# Fitting an antibody Fv to a PqqD family protein

This site on a PqqD family protein from Hyphomicrobiaceae poses a mixed chemical problem. Its helices place nonpolar side chains beside acidic ones, while nearby loops expose backbone groups and basic residues. A binder has to cover the nonpolar surface while compensating the polar groups it shields from water.

Target sequence: MLHRTVPRQAFGFFTEEMDGESVLFRLGRPKAIHLNETAALIWKLSDGTRSVQDLIDFLKAEYPDAQSDVEVDVERAVADLMRVGALLSTEAKSATP

Starting Fv: VH: DVQLQESGPSLVKPSQTLSLTCSVTGDSIENHKWSWIRKFPGNRLEYMGFVNYNGDTYYNPSLKSRISITRDTSKNQYYLDLNSVTTEDTATYYCANIPGTYWGQGTLVTVSA VL: DIVLTQSPATLSVTPGNSVSLSCRASQSIIKFLHWYQQKSHESPRLLIKYATKSVSGIPSRFSGSGSGTDFTLSINSVETEDFGMYFCQQSYSGNGTFGGGTKLEIK

The predicted pose of the binder on its target:
């Protein structure tokens, strides 16, 4: 089920790069969230058109020597970003009546 | 083993709606992003649109006013409707996933009076 | 909209020689670029995914390179069965754009 989830960036978050790391800010809040390289890429690619499985497939192609680690790392990054409200989960829409 | 098969009319009159079905076997259509692609005479491919894992659709802007892609997960099928066709819509129509590891065999649709 | 420009439009080659096909994107697509071969009366066949990654069952003479906006499909020692159309496709934006194609033909 998680792999079919289509994450999308929540409104009011934006990123800035600091010392080669991405930092995620929420509009109206002082606390920033640090994103490692993988999490920053997942955030950038979560535009509502890519499932978690699409993200896994792309990153497995980028990191062929660590394929099983990629799957776990993507699942964790998406879950963490959703927990803080930075990514929204888009479930399958209602079936046509 | 995943297989795709297009079905529908081979001849459509101008101003009518072109309706095609893609039947998928070997996997659930909820596990892939499914597209419609057409090849014009002269070997030009045009991406038409896709239905996402969650049922959301995205269309080529050049077709957005005329195109509809839907799916029926209980039948493991997805569909193309292209309204108000003209002879310029004559093409071979393919269903495929993205990136296109699976393709249907294609179906030639001719639009003529 | 992302535009993919393929060049050359036609490439004539003697079997045994090597060739390179170009695909350029109007904006960065990272490595979300895929290469396809289409022979007459056949469906397209995926050759390379994500710019550089081989596809199971595709001969090793096909390879891809590039990232960002400039991408190359290389065919080492072209064989007679390689003649046909070659297309690039981006999957970075949701509209899945194709390039205009390169025809590979016998010289």
């Amino acid at each position: 089920m998680l792999h079919r989830t289509v994450p999308r960036q929540a409104f009011g978050f934006f990123t800035e790069e600091m010392d080669g790391e991405s930092v995620l800010f929420r509009l109206g809040r002082p606390k920033a969230i640090h994103l490692n390289e993988t999490a920053a890429l997942i955030w950038k690619l979560s535009d509502g058109t890519r499932s978690v499985q699409d993200l896994i497939d792309f990153l497995k192609a980028e990191y062929p020597d660590a394929q099983s680690d990629v799957e776990v790392d993507v699942e964790r990054a998406v879950a963490d970003l959703m927990r803080v409200g930075a990514l929204l989960s888009t479930e399958a829409k209602s079936a046509t009546p | 083993d995943v297989q795709l098969q297009e079905s529908g009319p081979s001849l459509v009159k101008p101003s009518q709606t072109l309706s095609l079905t893609c039947s998928v076997t070997g996997d659930s259509i909820e596990n892939h992003k499914w597209s419609w692609i057409r090849k014009f005479p002269g070997n030009r491919l045009e991406y038409m649109g896709f239905v996402n894992y969650n049922g959301d659709t995205y269309y080529n802007p050049s077709l957005k006013s005329r195109i509809s892609i839907t799916r029926d997960t209980s039948k493991n099928q997805y569909y193309l409707d292209l309204n108000s066709v003209t002879t310029e819509d004559t093409a071979t129509y393919y269903c495929a996933n993205i990136p296109g590891t699976y393709w249907g065999q294609g179906t030639l649709v001719t639009v003529s009076a | 909209d992302i535009v993919l420009t393929q060049s050359p439009a036609t490439l004539s080659v003697t079997p045994g020689n090597s060739v390179s096909l170009s695909c350029r994107a109007s904006q960065s697509i990272i490595k979300f670029l895929h290469w396809y071969q289409q022979k007459s009366h056949e469906s397209p066949r995926l050759l390379i995914k994500y710019a550089t990654k081989s596809v199971s069952g595709i001969p090793s003479r096909f390879s891809g390179s590039g990232s960002g906006t400039d991408f190359t499909l290389s065919i080492n020692s072209v064989e007679t069965e390689d003649f046909g159309m070659y297309f690039c496709q981006q999957s970075y934006s949701g509209n899945g754009t194709f390039g205009g194609g390169t025809k590979l033909e016998i010289k």

The structures here are predictions, and every binding outcome is computed from their interfaces rather than measured. Binder residues carry H: for the heavy chain or L: for the light chain, and target residues have no prefix. Numbering runs sequentially along each chain. Each trial is compared with the parent, the best design up to that point.

At the start, L:Phe32 rests against Leu45, Arg50 and Phe58, and L:Tyr50 lies over Asp57, Phe58 and Ala61. Salt bridges join L:Lys31 to Glu62, H:Glu30 to Arg4, H:Lys33 to Asp54 and H:Asp56 to Lys93. CDR-H2 also hydrogen-bonds to the target's loop backbone at Gly48 and Thr49.

## Trial 1: L:p.Lys31Pro

Bearing the L:p.Lys31Pro substitution, the binder is predicted to bind far less strongly. The parent's CDR-L1 lysine forms a salt bridge with Glu62, whereas the variant cannot be placed reliably on the target. Proline removes the charge and restricts the backbone, and either effect could be responsible.

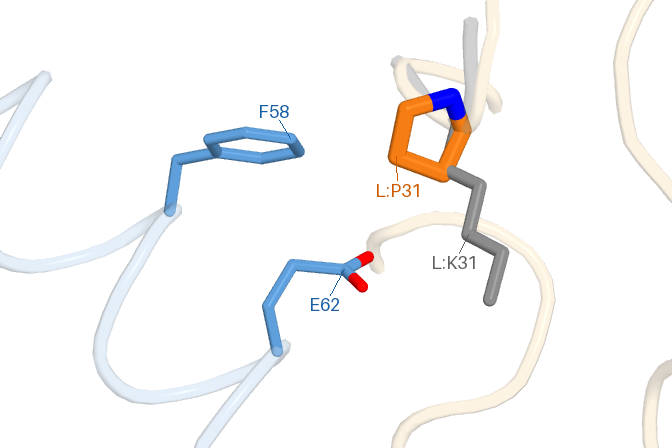
L:p.Lys31Pro is laid onto the parent's pose, with the old side chain gray, the new one orange, and target Phe58 and Glu62 blue. Dashes in these pictures mark polar contacts in a single prediction; the description keeps to bonds found in a majority of the models.

## Trial 2: L:p.Lys53His and L:p.Tyr92Phe

According to the prediction, the variant with L:p.Lys53His and L:p.Tyr92Phe binds better than the parent. In CDR-L2, histidine touches Ala61 and hydrogen-bonds to its backbone, as lysine does. In CDR-L3, phenylalanine keeps the Leu45 contact and the backbone hydrogen bond to Arg50, so neither needs the tyrosine hydroxyl. These unchanged contacts do not explain the gain. Both substitutions are carried forward.

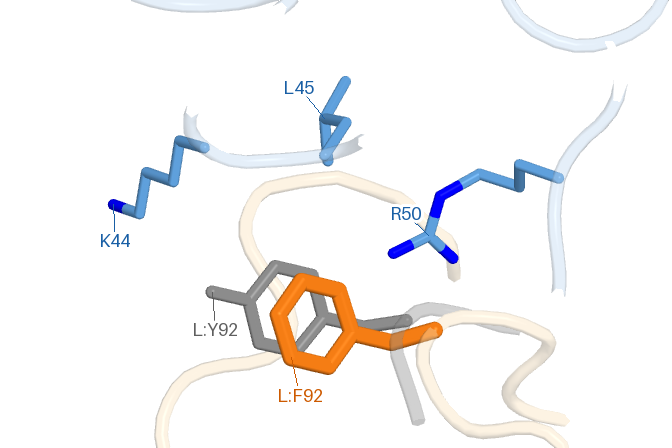
L:p.Tyr92Phe is shown with target Lys44, Leu45 and Arg50.

## Trial 3: H:p.Tyr58Pro, L:p.Lys31Arg and L:p.Tyr50Ile

As for H:p.Tyr58Pro, L:p.Lys31Arg and L:p.Tyr50Ile, computed binding is far looser. In the parent, H:Tyr58 engages Gly48 and Thr49, L:Lys31 pairs with Glu62, and L:Tyr50 meets Phe58. The variant has no dependable pose. Arginine preserves the charge, so a distorted CDR-H2 or the lost CDR-L2 ring seems a likelier cause, though the effects cannot be separated.

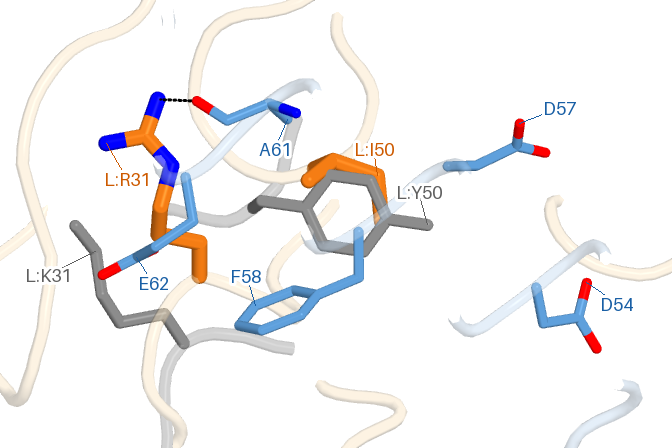
L:p.Lys31Arg and L:p.Tyr50Ile are shown with target Asp57, Phe58, Ala61 and Glu62.

## Trial 4: H:p.Tyr53Glu

The modeled complex suggests that H:p.Tyr53Glu greatly loosens binding. This CDR-H2 tyrosine lies against Arg4, Ser51 and Asp54 and hydrogen-bonds to the aspartate. Glutamate instead brings a negative charge close to Asp54, which probably repels it. H:Asn52 also loses its bond to the Thr49 backbone and H:Asn54 leaves Val6, although L:Lys31 gains contact with Phe58.

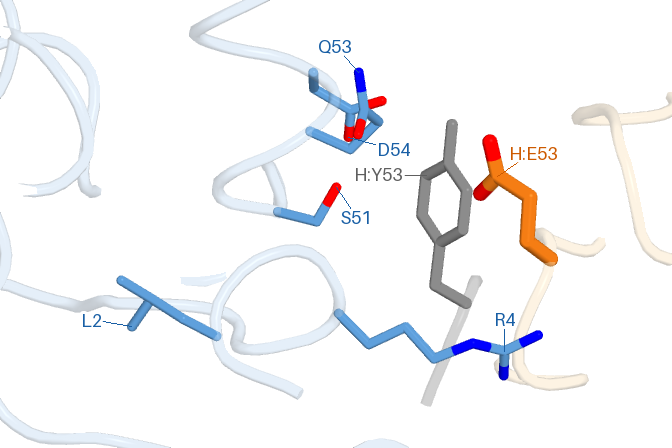
H:p.Tyr53Glu is shown with target Arg4, Ser51, Gln53 and Asp54.

## Trial 5: H:p.Tyr53Gln and L:p.Tyr50Val

With H:p.Tyr53Gln and L:p.Tyr50Val, interaction with the target is expected to be strongly disfavored. The parent's rings cover the Arg4, Ser51 and Asp54 patch and Phe58, respectively, and no credible complex emerges without them. Glutamine is neutral, so lost packing at one or both positions is more plausible than charge repulsion.

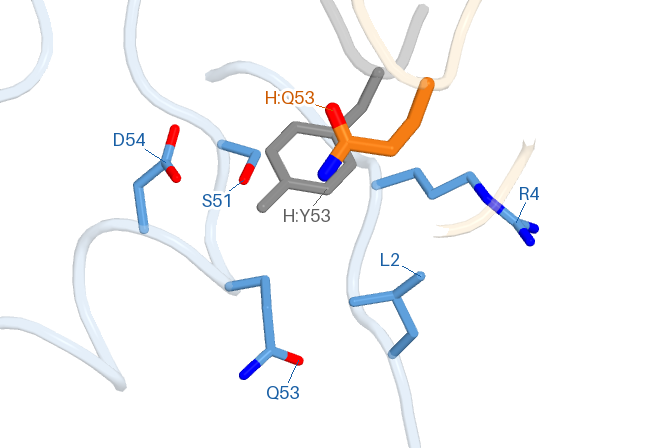
H:p.Tyr53Gln is laid onto the parent's pose beside target Arg4, Ser51 and Asp54.

## Trial 6: L:p.Ile30Leu

The call for L:p.Ile30Leu is that predicted binding is about flat. The CDR-L1 side chain switches its contact from Lys44 to Phe58. L:Lys31 gains Phe58 but loses its Glu62 salt bridge, L:Tyr50 gains Asp57, and L:His53 stops packing against Ala61. These exchanges may roughly cancel, and the parent keeps isoleucine.

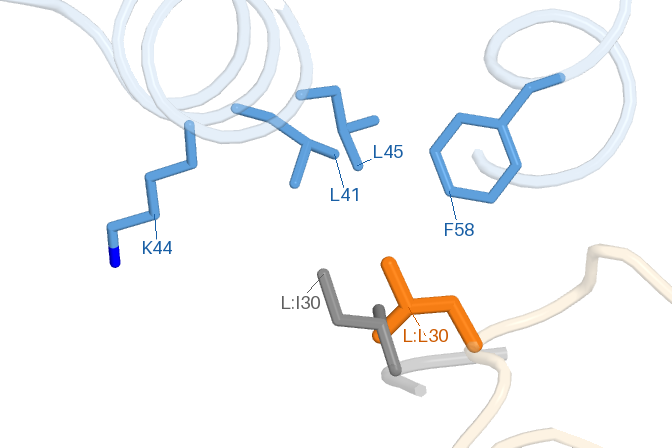
L:p.Ile30Leu is shown with target Leu41, Lys44, Leu45 and Phe58.

## Trial 7: H:p.Asn52Ser, L:p.Tyr50Ile and L:p.Phe92Arg

Bearing H:p.Asn52Ser, L:p.Tyr50Ile and L:p.Phe92Arg, the binder is predicted to bind much less strongly. The original residues supply a hydrogen bond to the Thr49 backbone and ring contacts with Phe58 and Leu45, while the variant's placement is uncertain. Serine may be too short, isoleucine lacks a flat face, and arginine would bring positive charge near Arg50. Any of these could contribute.

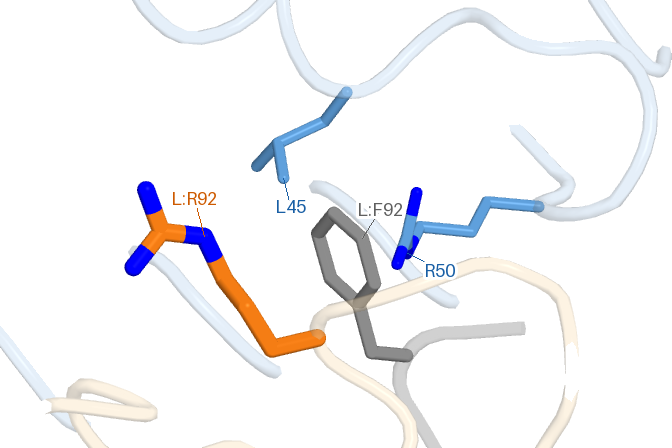
L:p.Phe92Arg is shown with target Leu45 and Arg50.

## Trial 8: H:p.Tyr53Phe, H:p.Asn54Ile and L:p.Phe92Tyr

According to the prediction, the variant with H:p.Tyr53Phe, H:p.Asn54Ile and L:p.Phe92Tyr binds far worse than the parent. It settles into no clear pose. Phenylalanine lacks the hydroxyl that H:Tyr53 can offer Asp54. Isoleucine replaces an asparagine that touches Val6 and Ala92 and hydrogen-bonds to the Thr90 backbone. Since the starting design accommodates L:Tyr92 against Leu45, suspicion falls mainly on the heavy chain's lost polar groups.

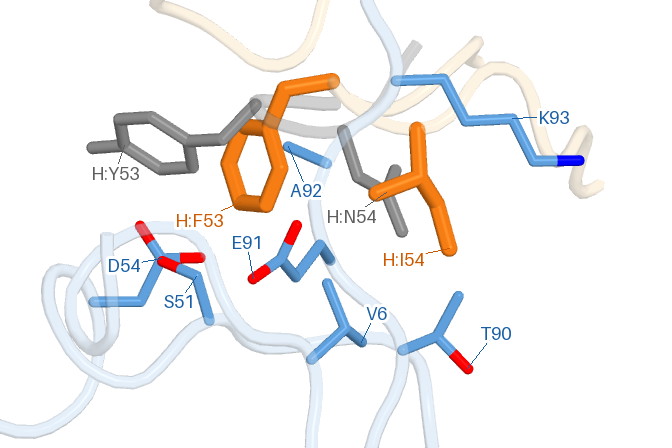
H:p.Tyr53Phe and H:p.Asn54Ile are shown with target Val6, Ser51, Asp54, Thr90 and Ala92.

## Trial 9: H:p.Tyr58Asn

As for H:p.Tyr58Asn, computed binding is tighter. The CDR-H2 tyrosine hydrogen-bonds to the Gly48 backbone and leans on Thr49, whereas asparagine makes no lasting contact with the target. Those interactions appear dispensable, but their loss does not explain the improvement. The substitution is carried forward.

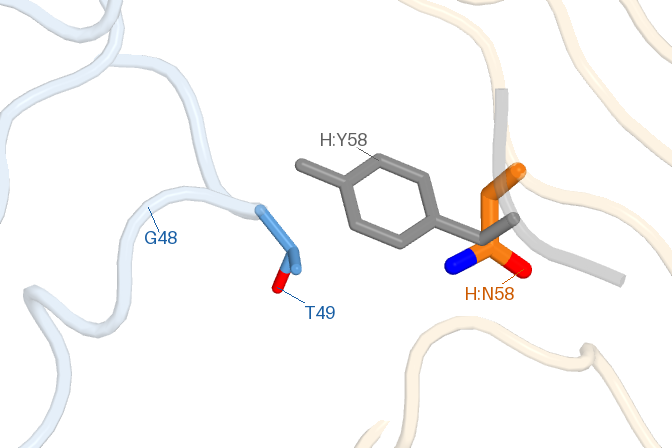
H:p.Tyr58Asn is shown with target Gly48 and Thr49.

## Trial 10: H:p.Tyr53Ile, L:p.Tyr50Trp and L:p.His53Arg

The modeled complex suggests that H:p.Tyr53Ile, L:p.Tyr50Trp and L:p.His53Arg together tighten binding. In this parent, H:Tyr53 touches Arg4, Ser51 and Gln53, with no bond to Asp54. Isoleucine keeps only Arg4, and H:Glu30 stops packing against that arginine.

Tryptophan covers Asp57, Phe58 and Ala61 as tyrosine does, and L:Arg53 adds a hydrogen bond to the Ala61 backbone that histidine lacks in this parent. A broader ring and a long, positive donor plausibly suit this acidic helix, but no substitution can be credited alone. All three are carried forward.

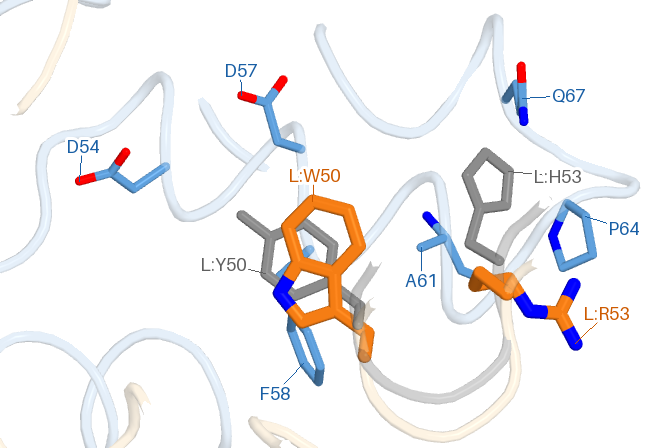
L:p.Tyr50Trp and L:p.His53Arg are shown with target Asp57, Phe58, Ala61 and Pro64.

## Trial 11: H:p.Ile53Glu

With H:p.Ile53Glu, interaction is expected to be heavily disfavored. Packing against Arg4 gives way to a carboxylate near Asp54. As in trial 4, H:Asn52 loses its Thr49 bond while L:Lys31 gains Phe58. The same response from a different starting residue points to repulsion by Asp54, despite the nearby arginine.

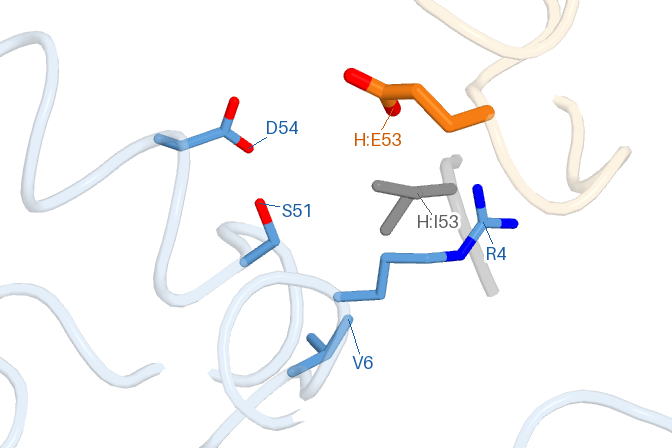
H:p.Ile53Glu is shown with target Arg4, Val6, Ser51 and Asp54.

## Trial 12: H:p.Asn52Tyr and L:p.Phe32Tyr

The call for H:p.Asn52Tyr with L:p.Phe32Tyr is that predicted binding is sharply down. In the parent, H:Asn52 bonds to the Thr49 backbone and L:Phe32 sits among Leu45, Arg50 and Phe58. The variant yields no trustworthy arrangement. A bulky ring may crowd the target loop, or the added light-chain hydroxyl may be buried without a partner.

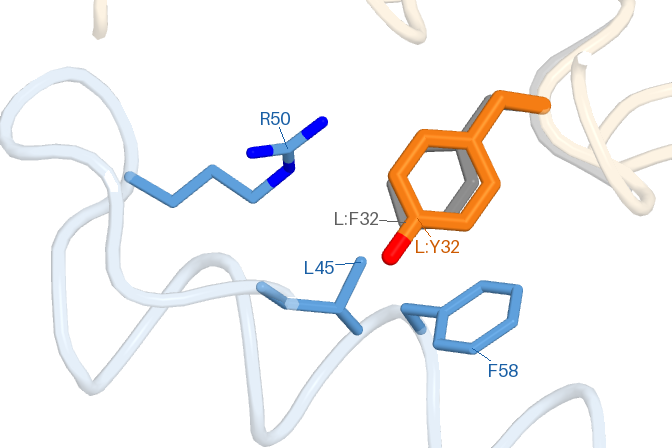
L:p.Phe32Tyr is laid onto the parent's pose beside target Leu45, Arg50 and Phe58.

## Trial 13: H:p.His32Tyr, H:p.Ile53Glu and L:p.Trp50Tyr

Bearing H:p.His32Tyr, H:p.Ile53Glu and L:p.Trp50Tyr, the binder is predicted to bind far less strongly. Neither residue at H:32, in CDR-H1, contacts the target consistently, and the smaller ring at L:50 loses Ala61. Glutamate trades Arg4 for packing and a hydrogen bond with Ser51, while H:Arg71 gains a bond to the Lys93 backbone. Yet the carboxylate again sits near Asp54 and H:Asn52 again releases Thr49, which probably outweighs the new bonds.

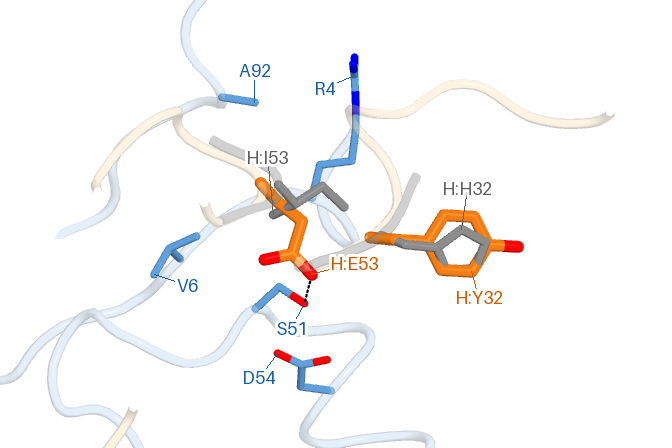
H:p.Ile53Glu and H:p.His32Tyr are shown with target Arg4, Ser51 and Asp54.

## Trial 14: L:p.Lys31Asn, L:p.Trp50Tyr and L:p.Arg53Lys

According to the prediction, the variant with L:p.Lys31Asn, L:p.Trp50Tyr and L:p.Arg53Lys binds much worse than the parent. Asparagine gives up the Glu62 salt bridge and meets Phe58, as L:Ile30 now does. Tyrosine keeps tryptophan's partners, but L:Lys53 only grazes Ala61, without arginine's hydrogen bond. The extra packing seems a poor substitute for these polar links.

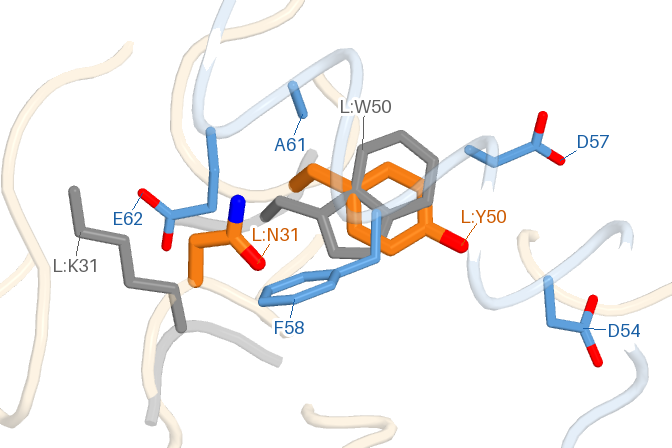
L:p.Trp50Tyr and L:p.Lys31Asn are shown with target Asp57, Phe58, Ala61 and Glu62.

## Trial 15: L:p.Phe32Glu

As for L:p.Phe32Glu, computed binding is far looser. The CDR-L1 ring that spans Leu45, Arg50 and Phe58 is gone, and no convincing pose remains. Glutamate could in principle pair with Arg50, but this spot appears to need nonpolar cover.

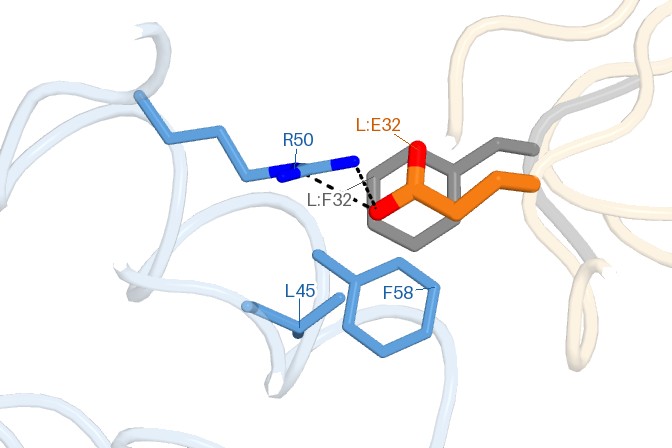
L:p.Phe32Glu is shown with target Leu45, Arg50 and Phe58.

## Trial 16: H:p.Ile53Leu and L:p.Ser91Leu

The modeled complex suggests that H:p.Ile53Leu with L:p.Ser91Leu greatly loosens binding. Where isoleucine packs against Arg4, H:Leu53 only brushes Arg4 and Ser51. In CDR-L3, L:Leu91 turns serine's marginal contact with Arg50 into a backbone hydrogen bond. Poorer fit at H:53 or added bulk at L:91 may matter, but the contacts do not account for so large a loss.

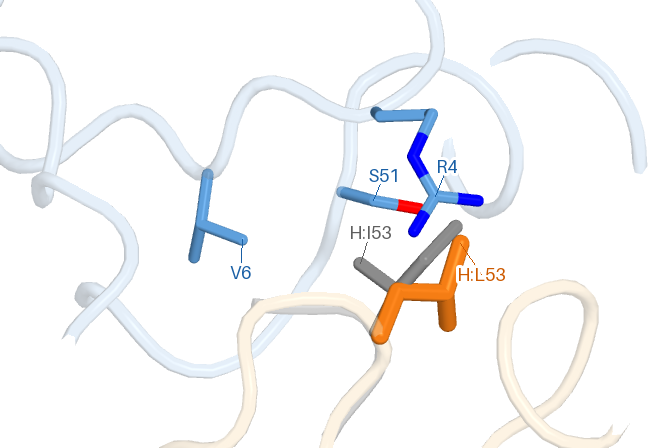
H:p.Ile53Leu is shown with target Arg4, Val6 and Ser51.

## The resulting design

The best design comes from trial 10 and carries H:p.Tyr53Ile, H:p.Tyr58Asn, L:p.Tyr50Trp, L:p.Lys53Arg and L:p.Tyr92Phe. It is predicted to bind far better than the starting Fv, with moderate confidence in the modeled interface.

Final Fv: VH: DVQLQESGPSLVKPSQTLSLTCSVTGDSIENHKWSWIRKFPGNRLEYMGFVNINGDTNYNPSLKSRISITRDTSKNQYYLDLNSVTTEDTATYYCANIPGTYWGQGTLVTVSA VL: DIVLTQSPATLSVTPGNSVSLSCRASQSIIKFLHWYQQKSHESPRLLIKWATRSVSGIPSRFSGSGSGTDFTLSINSVETEDFGMYFCQQSFSGNGTFGGGTKLEIK

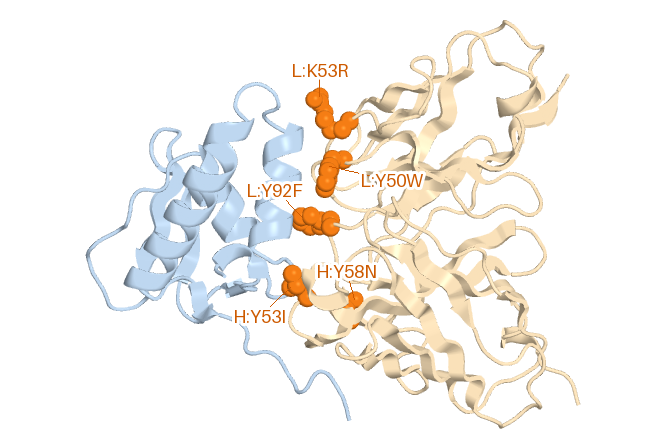
The whole final complex shows the target in pale blue and the binder in pale orange, with side chains that differ from the start as orange spheres.

## What this target wants from a binder

On the light chain, the predictions favor aromatic rings flanked by positive side chains. L:Phe32 covers Leu45, Arg50 and Phe58, L:Phe92 joins it at Leu45, and L:Trp50 spans Asp57, Phe58 and Ala61. Beside them, L:Lys31 pairs with Glu62 and L:Arg53 bonds to the Ala61 backbone. The preferences at L:50, L:53 and L:92 rest only on combined substitutions.

On the heavy chain, the favored model uses H:Lys33 to pair with Asp54 and, with H:Asn52, to hold the Thr49 backbone. Small amides also serve at H:Asn31, bonded to Arg4, and H:Asn54, against Val6 and Ala92. H:53 suits an uncharged side chain that packs against Arg4, such as isoleucine, and H:58 does better with asparagine than tyrosine.

The predictions argue most clearly against glutamate at H:53 or L:32 and proline at L:31. Less directly, they discourage branched aliphatic residues at L:50 and replacement of H:Asn52 or H:Asn54. Before placing an acid near one of this target's arginines, check for the acidic and nonpolar residues beside it.